The target is uroporphyrinogen-III synthase from Hoeflea.

Target sequence: MTSARKGRSAMPPCSVRKPAQKFVGEPAAASSTAGSEAGRVRVLITRPQPGADRTAARVSQLGRQAAVMPLFEASVTASMDDLPPATEIGGLIATSARAFDMFGNQSVSESGYADIPVYAVGTATAQAARDAGFAHIHEGGGTAEALLQELVGNLAPVSSGADRTCSPDSAMPLVYLAGVPRTPMIEAGLSAHQVSLRVVECYKMNKLSYSTDIVKTDILSPAPDVVLFYSANAARAFCELAGTGAIDEVIESVGFLCLSPPIAAELPPGWQPRVTVAKRPDEDSLLALLSALE

Starting minibinder: DDDDDDDKEKRKKRMESFFKLFYEVLEGEGLEDPDDFMKSLSPEFDDEEYFFFFFENYDDDDYDEFEEMFNDFIEYYKRRRRRRRRRRR

All structures and binding outcomes here are predicted from modeled complexes, not measured.

## Trial 1: E29R and F70L

In the starting design, the initial parent, binder Glu29 (helix 1) grazes target Pro184, and binder Phe70 (helix 4) packs against target Thr183. With both replacements, predicted affinity is retained and the parent stays. Arg29 only brushes target Thr183, while Leu70 settles against target Met185, suggesting that a smaller hydrophobic side chain can serve here.

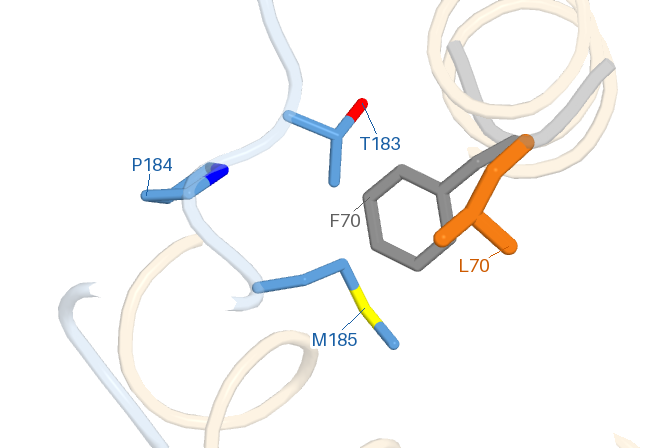
F70L beside target Thr183, Pro184 and Met185, with the old side chain gray, the new one orange and target residues blue. Only one of the repeated predictions is pictured each time, with dashes for its possible hydrogen bonds; only those that persist from model to model count as bonds in the text.

## Trial 2: F66S and E68Q

In helix 4, binder Phe66 rests on target Met185 and binder Glu68 on target Ser231. The replacements may leave the binder about as potent as the parent, which is kept. Ser66 has no steady contact, while Gln68 still meets Ser231. The ring and the charge both seem dispensable, though new salt bridges from binder Asp62 may compensate.

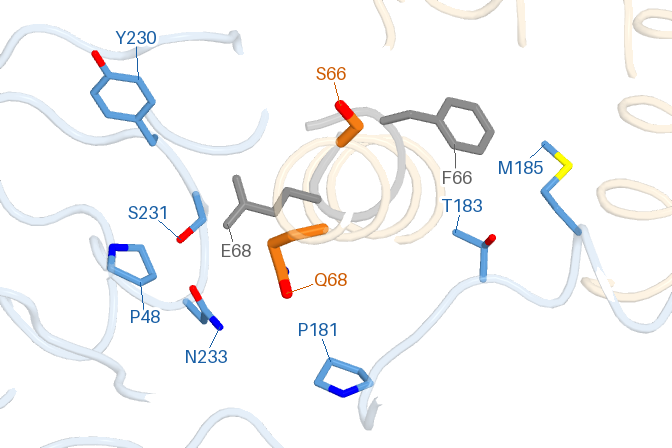
F66S and E68Q, with target Met185, Ser231 and nearby residues.

## Trial 3: Y58Q and N71D

Binder Tyr58, in a loop, covers target Ala144, Glu145 and Met185; binder Asn71 in helix 4 grazes target Arg182. For predicted binding, the pair is inconsequential and is dropped. Gln58 merely skims target Gly142, and Asp71 target Thr183, so the tyrosine's packing is apparently not essential.

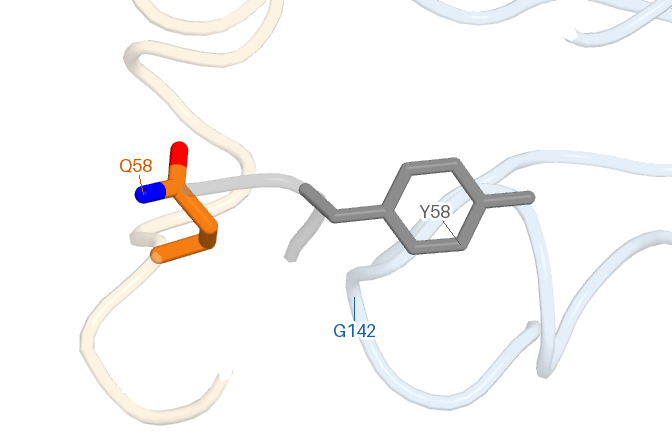
Y58Q near target Gly142, with the old binder laid onto the new pose.

## Trial 4: L21K and Y76S

Binder Leu21 in helix 1 lies against target Met185, Ala188 and Gly189. Binder Tyr76 in helix 4 lies against target Pro261, Pro262 and Ala265. Taken together, the replacements appear to disfavor predicted binding strongly, and the parent stays. The variant cannot be placed on the target with confidence. Lysine brings charge to one nonpolar patch and serine withdraws a ring from another; either could be responsible.

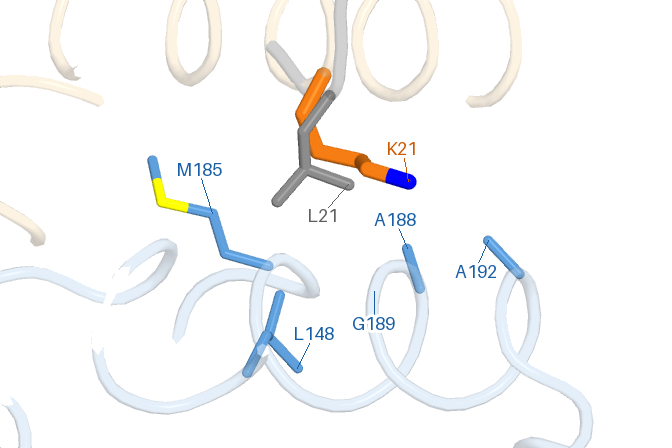
L21K, with target Leu148, Met185, Ala188, Gly189 and Ala192.

## Trial 5: S17K and F22L

In helix 1, binder Ser17 touches target Glu145, and binder Phe22 brushes target Met185. Predicted affinity holds at the level of the parent, which remains. The pose shifts, and neither new residue keeps a steady contact. Lys17 forms no lasting salt bridge with Glu145, a reminder that nearby opposite charges need not pair.

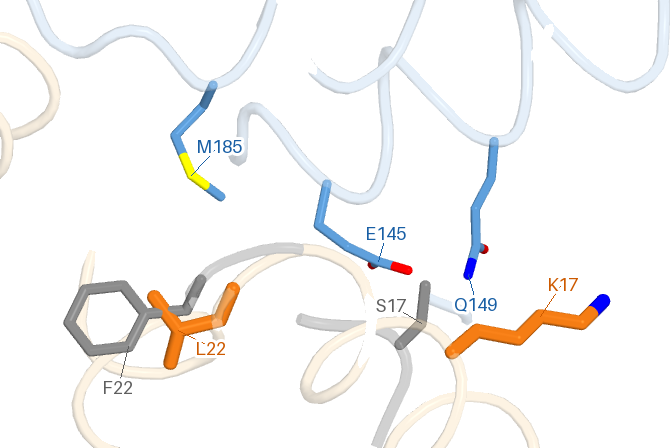
S17K and F22L, with target Glu145, Gln149 and Met185.

## Trial 6: F22P and E67N

Binder Phe22 has only its light contact with target Met185. Binder Glu67 in helix 4 packs against target Arg182 and Thr183 and hydrogen-bonds to the latter's backbone. The variant is expected to be about as potent as the parent and is set aside. In a shifted pose, Asn67 still hydrogen-bonds to Thr183, perhaps all this position requires. Pro22 grazes target Leu148, and helix 1 loses several contacts without evident cost, although proline usually strains a helix.

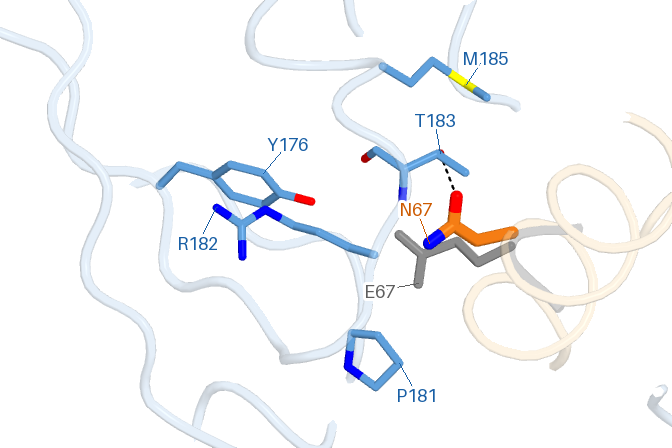
E67N, with target Arg182, Thr183 and their neighbors.

## Trial 7: Y58V and E67Q

These replacements revisit binder Tyr58, on target Ala144, Glu145 and Met185, and binder Glu67, on target Arg182 and Thr183. For modeled binding they make little difference, so the parent stays. Val58 hardly reaches target Gly142. Gln67 retains packing on Arg182 and a hydrogen bond with Thr183, again suggesting that a neutral polar group suffices.

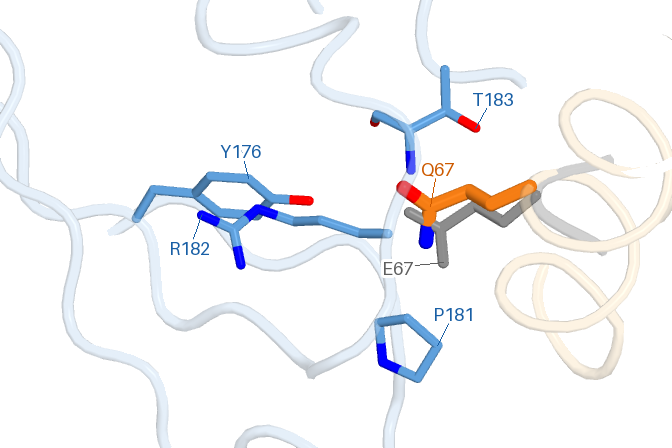
E67Q, with target Tyr176, Pro181, Arg182 and Thr183.

## Trial 8: E68Y and D72M

Binder Glu68 touches target Ser231. One helical turn along, binder Asp72 packs against target Ser231, Ala232 and Pro262 and hydrogen-bonds to the Ala232 backbone. As a pair, the replacements appear to weaken predicted binding greatly and are discarded. No reliable pose emerges. Methionine cannot reproduce the carboxylate's hydrogen bonding, and tyrosine may crowd the site, but their effects cannot be separated.

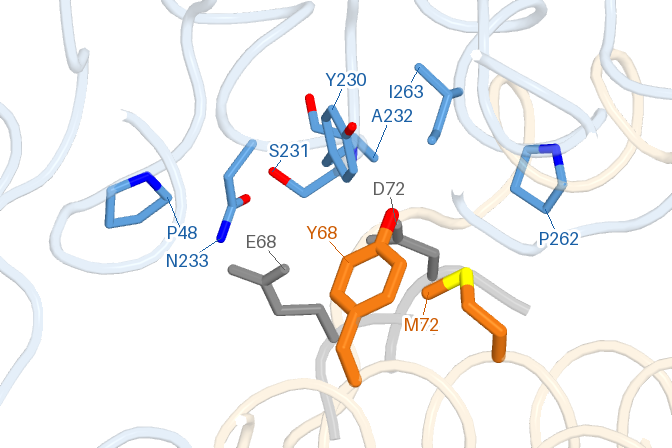
E68Y and D72M near target Ser231, Ala232 and Pro262, with the variant laid onto the parent's pose.

## Trial 9: R14H and E24I

In helix 1, binder Arg14 skims target Glu145 and binder Glu24 skims target Ala192. Computed affinity is essentially unchanged, and the parent is kept. His14 remains marginal at Glu145, and Ile24 only brushes target Ala188 and Ala192, probably too lightly for its hydrophobicity to pay.

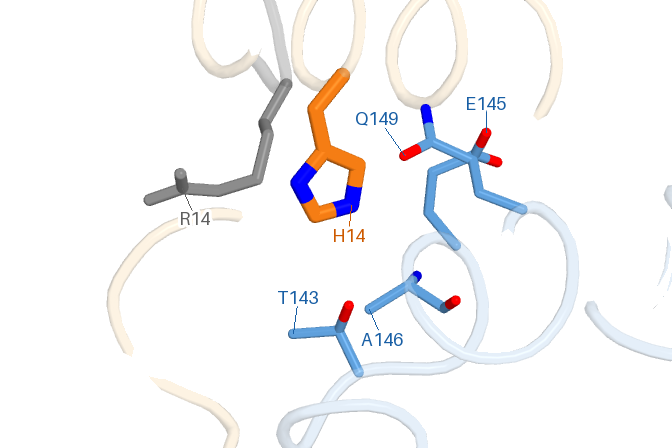
R14H, with target Thr143, Glu145, Ala146 and Gln149.

## Trial 10: L21I and F22Y

Binder Leu21 sits on target Met185, Ala188 and Gly189, while neighboring Phe22 grazes Met185. The replacements may leave potency level with the parent's, and neither is carried forward. Ile21 and Tyr22 both pack against Met185. Keeping position 21 hydrophobic plausibly preserves what this patch needs.

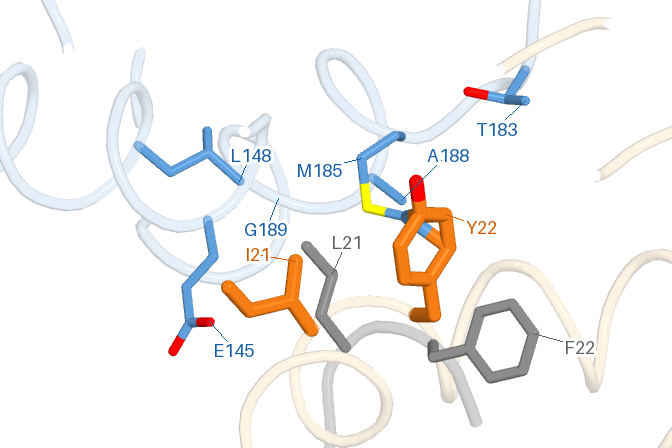
L21I and F22Y, with target Met185, Ala188, Gly189 and nearby residues.

## Trial 11: Y58F and E68Q

Binder Tyr58 contacts target Ala144, Glu145 and Met185, and binder Glu68 contacts target Ser231. For predicted binding, the pair is neutral and the parent stands. Gln68 keeps its Ser231 contact, while Phe58 only skims target Ser3 and Gly142. With glutamine, valine and phenylalanine all tolerated, position 58 looks permissive.

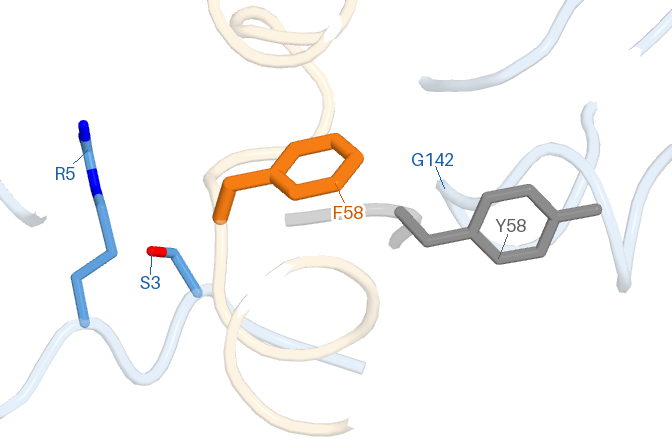
Y58F near target Ser3, Arg5 and Gly142, with the old binder laid onto the new pose.

## Trial 12: F53G and E68M

Binder Phe53 in helix 3 packs against target Pro281, and binder Glu68 against target Ser231. Together, the replacements appear to favor predicted binding, and this variant becomes the parent. Gly53 makes no steady contact, while Met68 reaches target Pro181 and Asn233. The pose shifts, bringing binder Glu44 and Tyr50 against target Arg280. Flexible, nonpolar methionine may suit the proline's surface, or removing the Phe53 ring may let the binder reseat; neither replacement is tested alone.

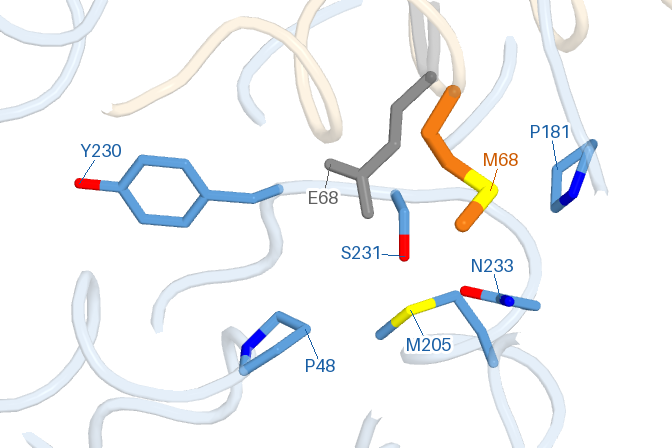
E68M, with target Pro181, Ser231, Asn233 and surrounding residues.

## Trial 13: S17F and D72E

In the new parent, binder Ser17 hydrogen-bonds to target Gln149. Binder Asp72 bonds to the target Ala232 backbone and packs against Ala232 and Pro262. Predicted affinity falls far below that of the parent, which stays. Phe17 trades the hydrogen bond for packing on target Leu148. Glu72 keeps the backbone bond but touches target Ser231 instead of Pro262. Both large losses involving position 72 lengthen its side chain, hinting at a tight fit, though each includes another replacement.

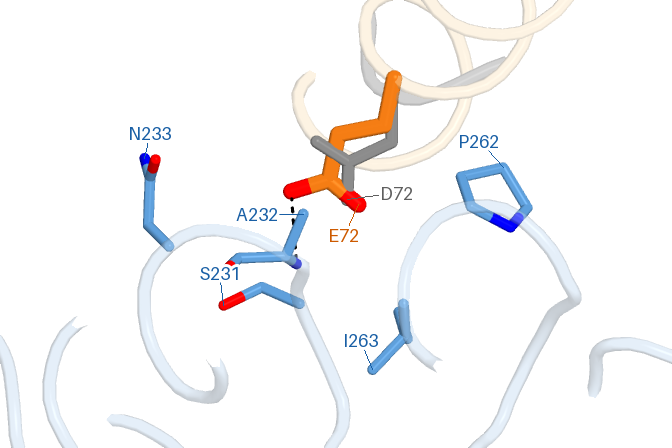
D72E, with target Ser231, Ala232, Asn233, Pro262 and Ile263.

## Trial 14: F54V and Y76W

Binder Phe54 in helix 3 rests on target Pro281, and binder Tyr76 on target Pro261, Pro262 and Ala265. The variant is predicted to be about equally potent, so the parent is retained. Val54 still meets Pro281, and Trp76 packs against Pro262 alone. An aromatic face on that proline may be enough.

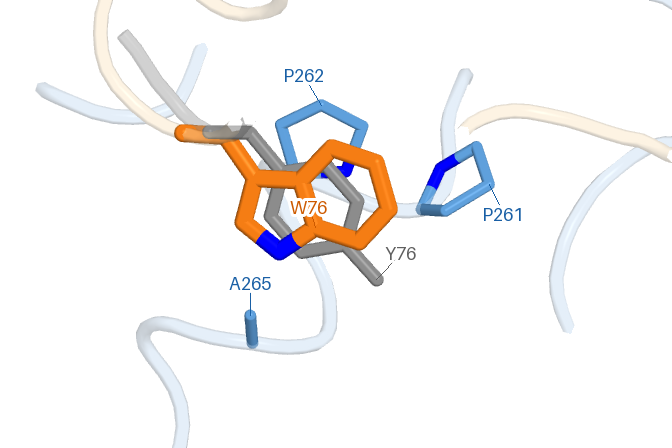
Y76W, with target Pro261, Pro262 and Ala265.

## Trial 15: L21T and E44Q

Binder Leu21 packs against target Met185 and Ala188, while binder Glu44, in a loop, forms salt bridges with target Lys279 and Arg280. For predicted binding, the replacements are harmful and are dropped. Thr21 keeps the same partners but offers less nonpolar surface. Neutral Gln44 only brushes the basic pair, and binder Tyr50 loses its hydrogen bond to Arg280. Poorer hydrophobic packing, lost charge pairing or both could explain the decline.

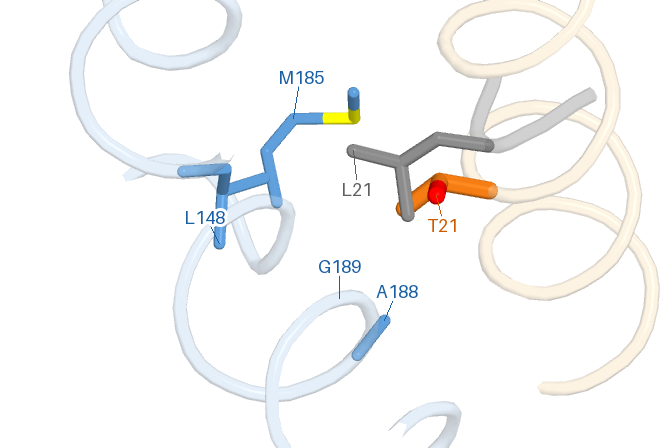
L21T, with target Leu148, Met185, Ala188 and Gly189.

## Trial 16: R14N and D62E

Binder Arg14 grazes target Thr143 and Glu145, and binder Asp62, in the loop before helix 4, forms salt bridges with target Arg47 and Arg54. Taken together, the replacements appear to strengthen predicted binding, and both enter the parent. Asn14 hydrogen-bonds to the backbone of target Gly141, while Glu62 pairs only with Arg54. Binder Leu41 also gains packing on target Pro261, and binder Phe45 on target Lys279 and Arg280. A defined hydrogen bond in place of a loose contact may help, but the credit cannot be divided.

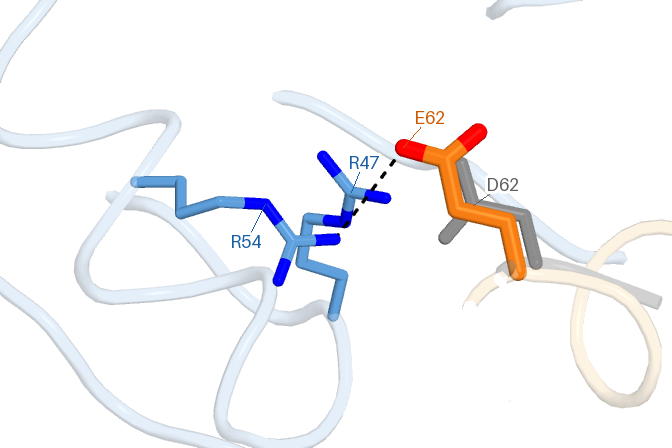
D62E, with target Arg47 and Arg54.

## Trial 17: V25M and D64E

Binder Val25 in helix 1 touches target Pro184. Binder Asp64 in helix 4 hydrogen-bonds to target Ser96 and Tyr203 and forms a salt bridge with target Arg98. Modeled affinity drops sharply, and the parent stays. Met25 adds packing on target Met185. Glu64 keeps the salt bridge but loses both hydrogen bonds, and binder Asn14 and Phe45 lose their contacts. The extra methylene probably pushes the carboxylate out of its polar network, although Met25 may contribute.

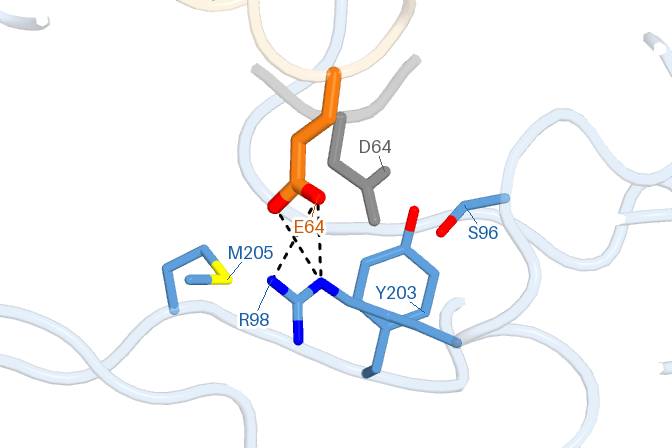
D64E, with target Ser96, Arg98, Tyr203 and Met205.

## The resulting design

The best design comes from trial 16 and carries R14N, F53G, D62E and E68M. Its interface is modeled with confidence, and its predicted binding is far better than the starting design's.

Final sequence: DDDDDDDKEKRKKNMESFFKLFYEVLEGEGLEDPDDFMKSLSPEFDDEEYFFGFFENYDDDEYDEFEMMFNDFIEYYKRRRRRRRRRRR

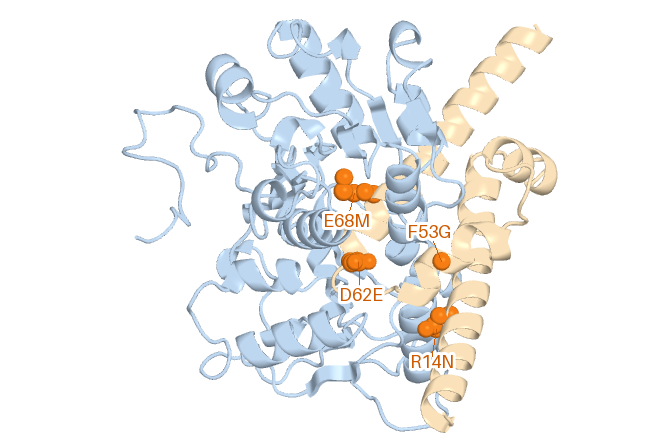
The final complex, with the target pale blue, the binder pale orange and side chains that differ from the start as orange spheres.

## What the target wants

The predictions favor an interface built around binder helix 4 and the loop before it, with short acids at the polar sites. Binder Asp64 engages target Ser96, Arg98 and Tyr203, and binder Asp72 the target Ala232 backbone. Binder Asp60, never replaced, hydrogen-bonds to the target backbone from Thr123 to Thr125. Acids at binder positions 62 and 65 pair with target Arg54 and Arg47, while position 67 accepts an acid or an amide beside target Thr183.

On the nonpolar patches, the predictions favor leucine or isoleucine at binder position 21 against target Met185, and an aromatic ring at 76 against target Pro262. Binder Met68 with Gly53, and Asn14 with Glu62, are favored as pairs. Binder positions 22 and 58 tolerate varied side chains.

The changes to avoid, each seen only alongside another replacement, are lengthening binder Asp64 or Asp72, making position 21 polar or charged, shrinking Tyr76 to serine, neutralizing Glu44, and placing a bulky ring at 17 or 68.